A binder for this site on the bacterial L(+)-tartrate dehydratase subunit alpha has to satisfy several kinds of chemistry at once. The target's helices set small valines and serines among acidic side chains and an arginine, while its glycine-rich loops mix open backbone with aliphatic groups. The problem is to cover the nonpolar surface without leaving the polar groups beside it short of partners.

Target sequence: MFADIGEELHIEGSLEQAVNEGVRLAYTEGYLRKSVLDPITRKNTLDNTPAVLHIRFVPGDKLLLTVVPKGFGSENMSRLVMLSPSAGLPGILDTIVSTVVSAGASACPPVVVGVGIGGTMETAALLAKRQLLRPLGEPAERSDLAEIEREALERINQTGIGPMGLGGITTALAVHIGALPTHIAGLPVAVNLQCHACRHASEEI

Starting nanobody sequence: QLQLVESGGGLVQAGGSMRLSCAASRNIESFVVGWHRQAPGKQRELVAKIFRDAIYYADSVKGRFTISRDNTKNTVYLQMNSLKVEDTAVYYCAAVDHDEKRTYWGQGTQVTVSS

Modelled complex:
Amino acid sequence: MFADIGEELHIEGSLEQAVNEGVRLAYTEGYLRKSVLDPITRKNTLDNTPAVLHIRFVPGDKLLLTVVPKGFGSENMSRLVMLSPSAGLPGILDTIVSTVVSAGASACPPVVVGVGIGGTMETAALLAKRQLLRPLGEPAERSDLAEIEREALERINQTGIGPMGLGGITTALAVHIGALPTHIAGLPVAVNLQCHACRHASEEI
Amino acid sequence: QLQLVESGGGLVQAGGSMRLSCAASRNIESFVVGWHRQAPGKQRELVAKIFRDAIYYADSVKGRFTISRDNTKNTVYLQMNSLKVEDTAVYYCAAVDHDEKRTYWGQGTQVTVSS
Repeated sequence: MFADIGEELHIEGSLEQAVNEGVRLAYTEGYLRKSVLDPITRKNTLDNTPAVLHIRFVPGDKLLLTVVPKGFGSENMSRLVMLSPSAGLPGILDTIVSTVVSAGASACPPVVVGVGIGGTMETAALLAKRQLLRPLGEPAERSDLAEIEREALERINQTGIGPMGLGGITTALAVHIGALPTHIAGLPVAVNLQCHACRHASEEI
Repeated sequence: QLQLVESGGGLVQAGGSMRLSCAASRNIESFVVGWHRQAPGKQRELVAKIFRDAIYYADSVKGRFTISRDNTKNTVYLQMNSLKVEDTAVYYCAAVDHDEKRTYWGQGTQVTVSS
């Protein structure tokens, strides 16, 4: 779940507690699968809490909540690579294409491919996931990123092309790339995959 | 230019095994390499592909076929186990060069699985 919190917004009580209560109620009253557990003991939480909550502050006085139910078939096929800066654009493209090739049917193709370039290990990974919220096929505002999106999409779908290049299986619907400033010595690249059947919903408060 | 030569096809009984080889005329380490097949009267279909260490299998062959590569020999292999009559086809090697935006095909090798 993503929470974009207006800097002028006043919240009474705990946002985190409210989000977890909402998740608990939705899964309990909806008779939904209880799929959250301790990673070591494997003890189920029995209420699908705690929710994964990502917070950022934005200008204004509104709260934007975005719910992203994410299947772990596609999440498990996602990848983060700390590239050398010398790997450059070729290394970025190789990372994107190899992630999608490895995912195969496990990500439920055709997929939407979210990419985060730069920042740090954790911010690149979050950025990649945020790219999945962009409307399908909407190009990046930066023209250089939009070009990389097109090239990556072409390469991904070429890997599914049938004989003579005439028939093919669409592997990805879109590649959505975001970038963050990064340290001169680093080139983080994160790729997060979304099944074409997955939905997200947003509500402004 | 790139040339691809398939070998290792032939006749095999159902339940048997066979290994196909795709020899390239130059280094293909940076290429997407795949095995495709075309049964009589059907369209050519992707069987398996490899790019760097990333591997994909079609559902119909998963668990029975293994793709691998030897970059020192510029060769890609398809190990086919537990063969079925439905696996009878001409098998083609293909290599995609992203830099030239070109797909190269081999001549094909016949695999016939008898019951």

All structures and binding effects described here are computed, and none has been measured in a laboratory. Residues are numbered sequentially along each chain, not by an antibody scheme.

In the starting model, the binder's CDR2 lays F51 and A54 against the target helix that includes D94 and V101, and its R52 forms a salt bridge with D94. In CDR3, D99 pairs with target R155, and K101 with target E151 and E154. Each candidate is made from the best design so far, called the baseline, and is compared with it. All edits are to the binder.

The first candidate, A54→M in CDR2, comes out behind in the prediction. The alanine's methyl group rests against target S98 and V101, whereas the methionine variant cannot be placed reliably. A plausible reading is that the loop lies too close to the helix for a long side chain. A54 stays.

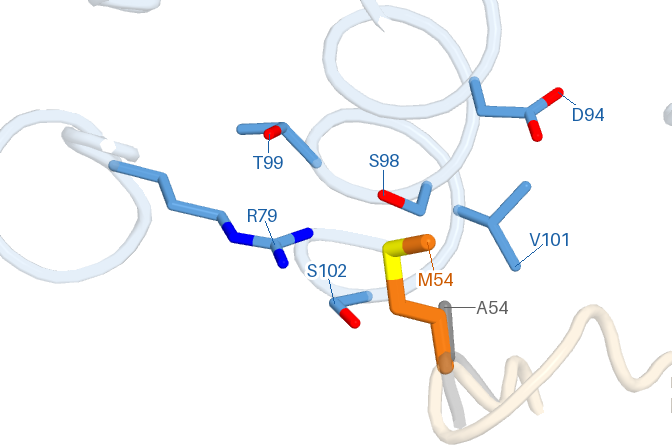
A54→M is laid onto the earlier pose near target S98 and V101, with the old side chain in gray, the new one in orange and target residues in blue. Only one of the repeated predictions is pictured each time, with dashes for its possible hydrogen bonds; the text goes by what most predictions agree on, which may be fewer bonds.

F51→M/A54→Y, both in CDR2, is predicted to be severely damaging. In the baseline, F51 covers target D94, V97 and S98, next to the patch under A54. The variant has no dependable binding geometry. Trading a rigid ring for a flexible chain could loosen the packing, and tyrosine could crowd the alanine's place, but the two effects cannot be separated here.

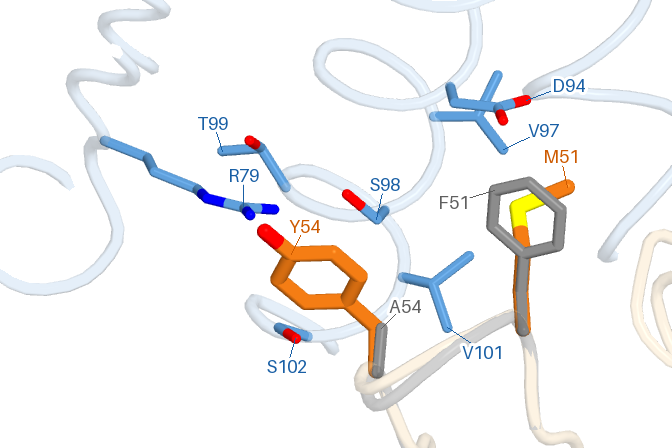
F51→M/A54→Y is overlaid on the earlier pose beside target D94, V97, S98 and V101.

F51→Y on its own is far inferior by the score. The edit adds only a hydroxyl to the ring that lies on target D94, V97 and S98, yet the model no longer settles on a pose. This suggests a snug contact, where an extra polar group lacks either room or a hydrogen-bond partner. The starting design remains the baseline.

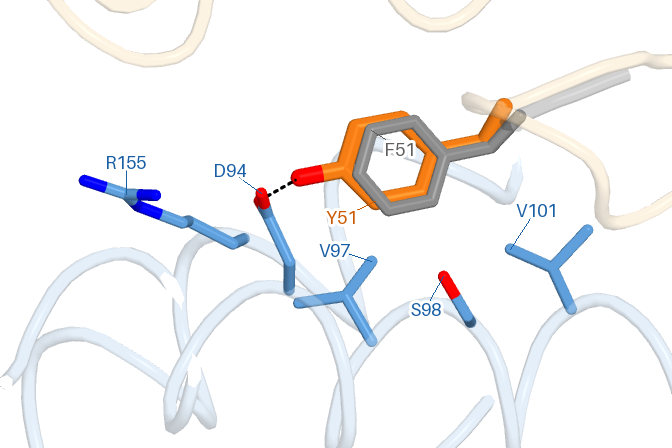
F51→Y is shown with target D94, V97, S98, V101 and R155.

Y56→D/H98→Y, spanning CDR2 and CDR3, comes out ahead in the prediction. Binder H98 simply leans on target R155. The tyrosine keeps that contact, hydrogen-bonds to the backbone of R155 and reaches target Q158. At position 56, packing on target G104 gives way to an aspartate that only grazes V101, G104 and A105. The richer contacts of Y98 make it the likelier source of the gain, although this candidate isolates neither edit. Both enter the baseline.

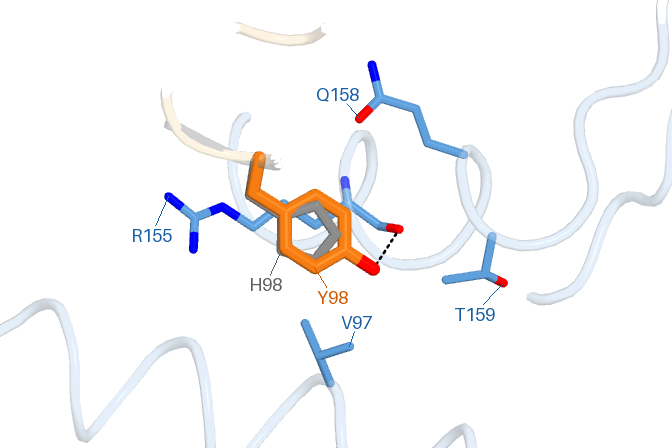
H98→Y is shown among target V97, R155, Q158 and T159.

The pair V32→Y/I55→L is predicted to be advantageous. In CDR1, V32 lies against target T159, while the larger tyrosine meets target V101. The binder shifts, and its K49 stops packing on T159. In CDR2, position 55 only brushes target V101 and S102 with either side chain. The benefit may therefore come from reseating the binder around position 32, though a contribution from L55 cannot be excluded. Both edits are carried forward.

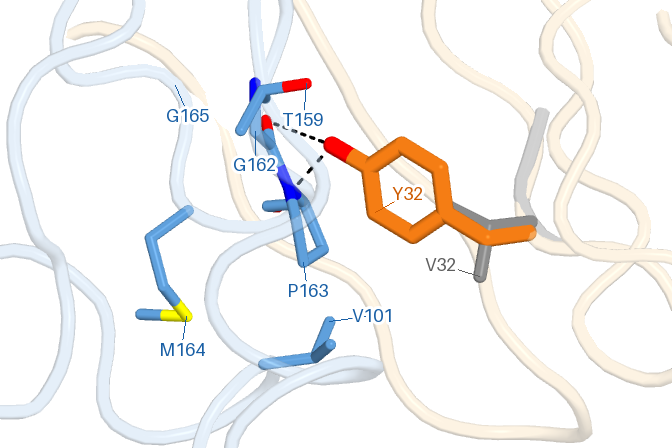
V32→Y appears with target V101, T159 and the loop from G162 to G165.

With K101→H in CDR3, the design is inferior by the score. The lysine forms salt bridges with target E151 and E154. Histidine still hydrogen-bonds to both and lies against E154, but it is mostly uncharged at neutral pH. Since the partners are unchanged, the likely loss is the full positive charge that suits two neighboring carboxylates. K101 is retained.

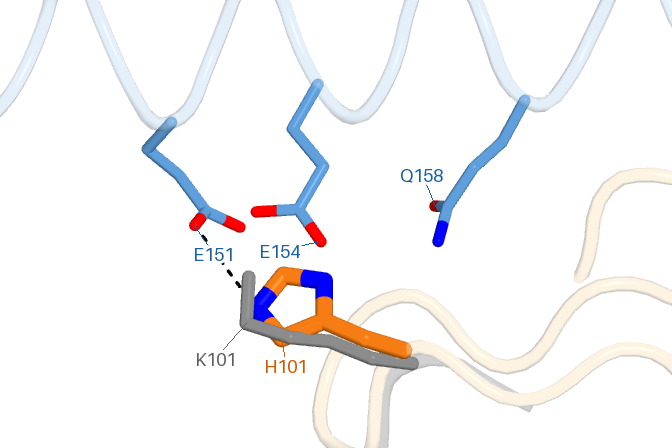
K101→H is drawn beside target E151, E154 and Q158.

Y32→F/F51→S falls far behind in the prediction. One edit removes the hydroxyl from the CDR1 ring that touches target V101, and the other removes the whole CDR2 ring from target D94, V97 and S98. No trustworthy pose results. Serine can cover little of that helix surface, which makes it the stronger suspect, but neither edit is tested alone.

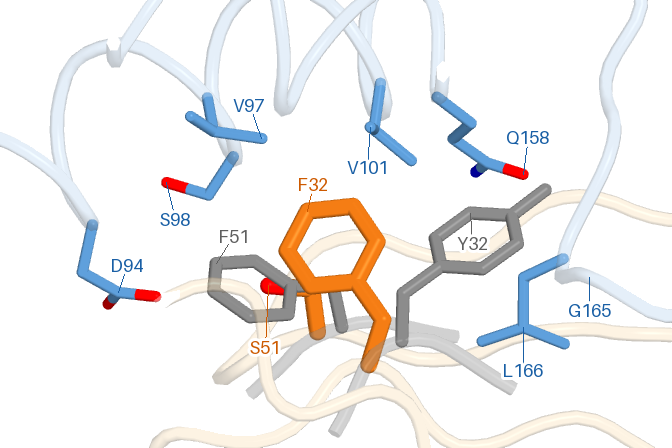
Y32→F/F51→S is shown with target D94, V97, S98, V101 and L166.

Y98→Q in CDR3 is predicted to be damaging. In the current baseline, Y98 packs against target V97 and R155 and hydrogen-bonds to the R155 backbone. In a shifted pose, glutamine preserves both interactions with R155 but loses V97. The hydrogen bond thus appears to be only part of the tyrosine's value, with the ring's reach across to V97 also counting. The baseline keeps Y98.

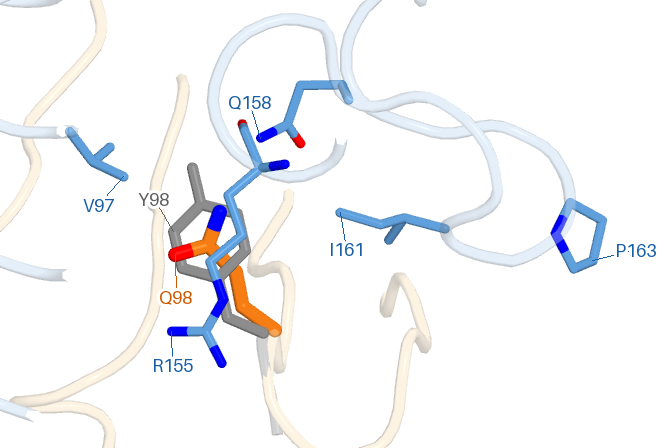
Y98→Q is pictured near target V97, R155, Q158 and I161.

K49→I in CDR2 is predicted to be tolerated, finishing about level with the baseline. Both side chains rest on target V101, so the lysine's charge seems dispensable here. As the pose adjusts, binder Y32 moves from target V101 to L166, framework H36 gains a hydrogen bond to the L166 backbone, and framework L46 meets target G168. These new contacts bring no clear net benefit, and the edit is not adopted.

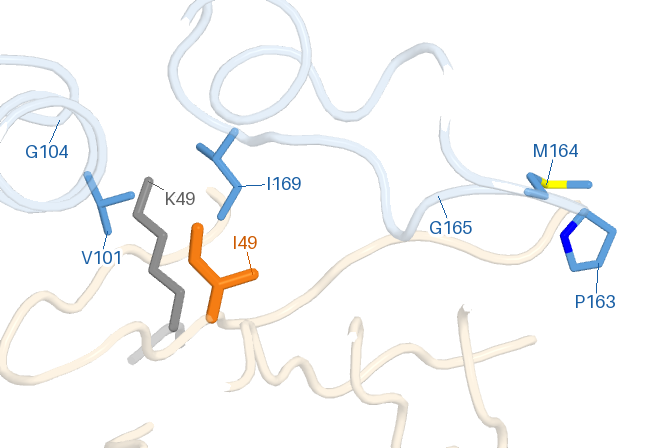
K49→I is shown with target V101, G104, P163 and M164.

F51→T leaves the design far inferior by the score. Threonine is short, branched and partly polar, a poor substitute for the flat ring over target D94, V97 and S98, and the variant's placement is uncertain. Together with the tyrosine result, this implies that the position needs both the breadth of an aromatic ring and a nonpolar tip. F51 stays.

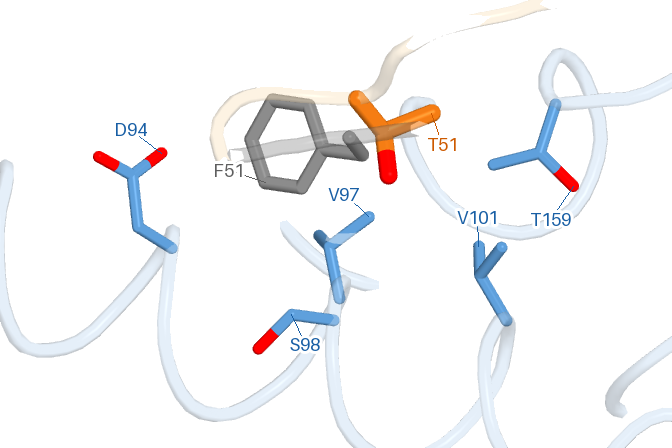
F51→T is drawn against target D94, V97, S98 and V101.

The single edit Y98→E comes out far behind in the prediction. Glutamate might seem a natural partner for target R155, but the tyrosine it replaces works through packing and a backbone hydrogen bond, and it also covers target V97. There is no reliable pose to inspect. Because the similarly sized glutamine costs less, placing a negative charge on this partly nonpolar patch probably adds to the penalty of losing the ring.

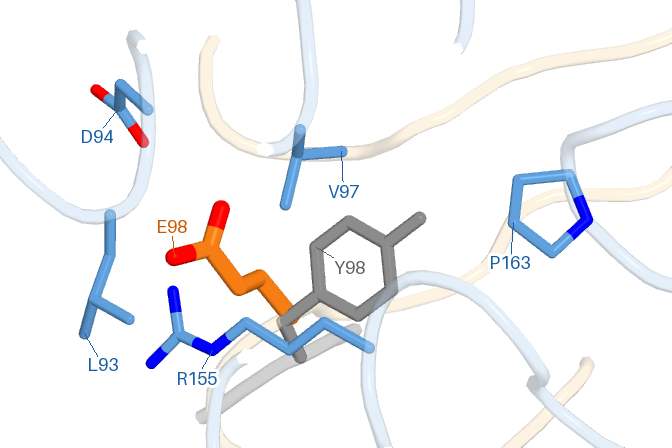
Y98→E is laid onto the earlier pose near target D94, V97 and R155.

Y98→K/D99→S, at adjacent CDR3 positions, is predicted to be severely damaging. The baseline holds target R155 with both the ring of Y98 and a salt bridge from D99. The edits remove both groups and introduce a positive charge that could repel the arginine. That explanation is chemical inference, since the model gives no convincing arrangement, and the share due to each edit is unknown.

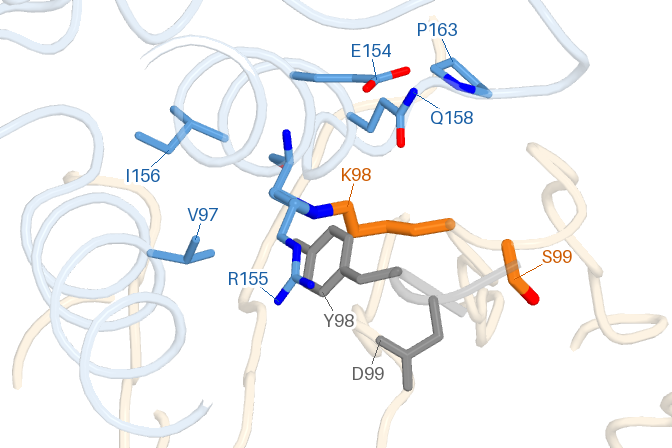
Y98→K/D99→S appears with target V97, E154, R155 and Q158.

By the score, R52→K/K101→Y is far inferior. These positions supply salt bridges from separate loops, R52 in CDR2 to target D94 and K101 in CDR3 to target E151 and E154. Lysine keeps the charge at 52 but lacks arginine's reach and forked hydrogen bonding, while tyrosine removes the charge at 101. Either could matter, and the variant has no well-defined pose to distinguish them. The baseline is unchanged.

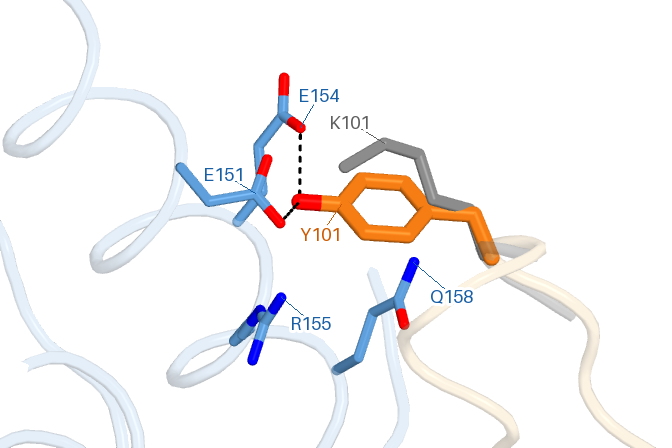
K101→Y is shown beside target E151, E154, R155 and Q158.

Y32→L in CDR1 is superior by the score. Where the tyrosine lies on target V101, leucine packs against Q158 and L166 in the target's loop. The binder shifts, so that its framework H36 hydrogen-bonds to the L166 backbone and its CDR3 V96 meets target I161 and L166. The smaller aliphatic side chain seems to let a hydrophobic cluster close around this loop, with several other residues sharing in the effect. L32 joins the baseline.

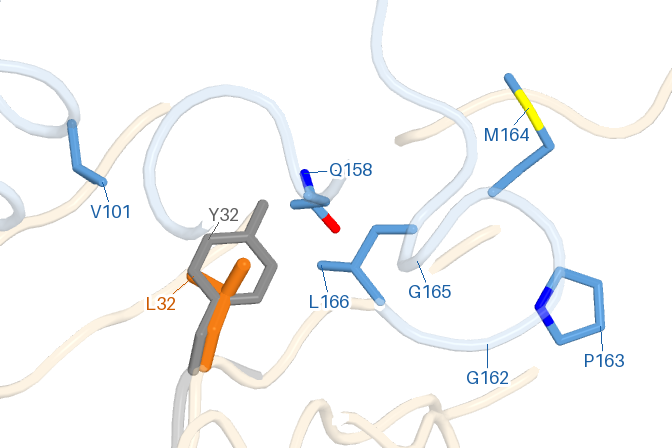
Y32→L is drawn with target V101, Q158, G165 and L166.

V33→L/T103→I, in CDR1 and CDR3, comes out behind in the prediction. Binder T103 touches target G165. Isoleucine extends this to I161 and L166, and binder W105 also gains contact with L166. Position 33 meanwhile loses its faint touch on L166. The added packing does not explain the poorer outcome, and neither edit is kept.

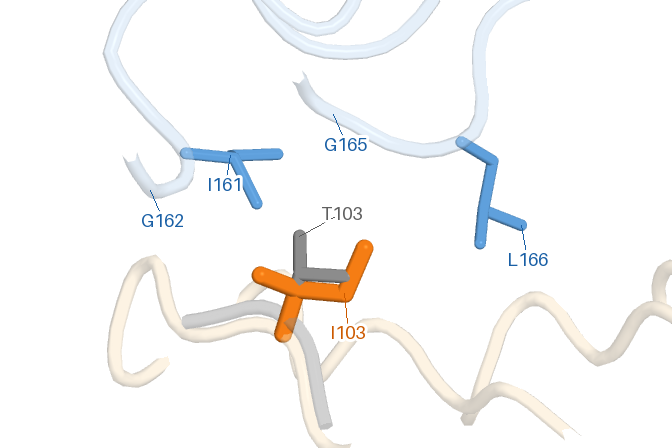
T103→I is pictured with target I161, G162, G165 and L166.

D56→I/K101→M is predicted to be severely damaging. In the baseline, binder D56 only skims target V101 and G104. K101 is far more engaged: although close to the like charge of target R155, it bridges E151 and E154, lies against I161 and makes a backbone-to-backbone hydrogen bond with G162. The variant adopts a different pose, with I56 on target L173 and M101 on target A105 and P109. Losing the charged anchor is a plausible cause, in line with the histidine result, though the new hydrophobic side chain at 56 may contribute.

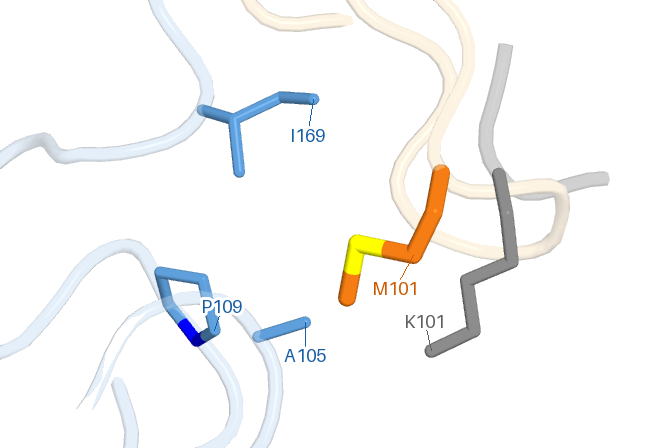
K101→M is shown near target A105, P109 and I169, with the old binder laid onto the new pose.

The best design overall is the baseline established by Y32→L. It differs from the start by V32→L/I55→L/Y56→D/H98→Y, comes out far ahead of it in the prediction and has a confidently modelled interface.

Final sequence: QLQLVESGGGLVQAGGSMRLSCAASRNIESFLVGWHRQAPGKQRELVAKIFRDALDYADSVKGRFTISRDNTKNTVYLQMNSLKVEDTAVYYCAAVDYDEKRTYWGQGTQVTVSS

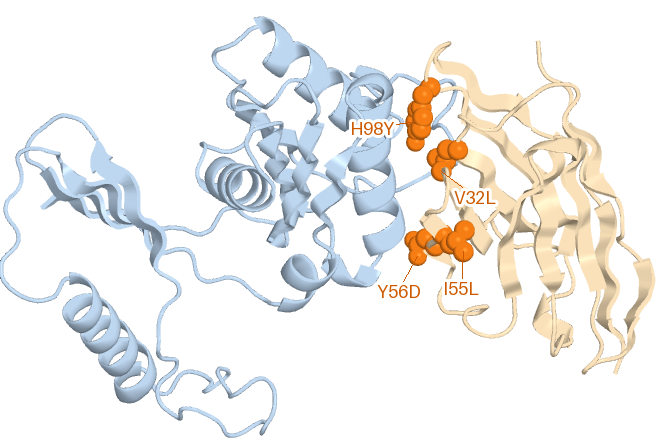
The whole final complex shows the target in pale blue and the binder in pale orange, with side chains that differ from the start as orange spheres.

Against this target, the predictions favor a close nonpolar fit between CDR2 and the helix bearing V97, S98 and V101, with phenylalanine at binder position 51 and a small residue such as alanine at 54. In CDR3 they favor tyrosine at 98, which spans target V97, R155 and I161 while hydrogen-bonding to the R155 backbone. Leucine is the preferred residue among those tried at 32, where it joins binder H36 and V96 on the target loop around L166.

Around this packing, the favored design matches charges. Binder K101 faces target E151 and E154, and a single edit supports its importance. Binder R52 and D99 pair with target D94 and R155 respectively and seem worth keeping, though each is changed only in combination. Position 49 accepts either lysine or isoleucine, and 55 and 56 make little contact. The predictions argue against adding a hydroxyl to F51 or shrinking it, enlarging A54, giving 98 a charged or flexible polar side chain, neutralizing K101, and assuming that more hydrophobic contact must make a better design.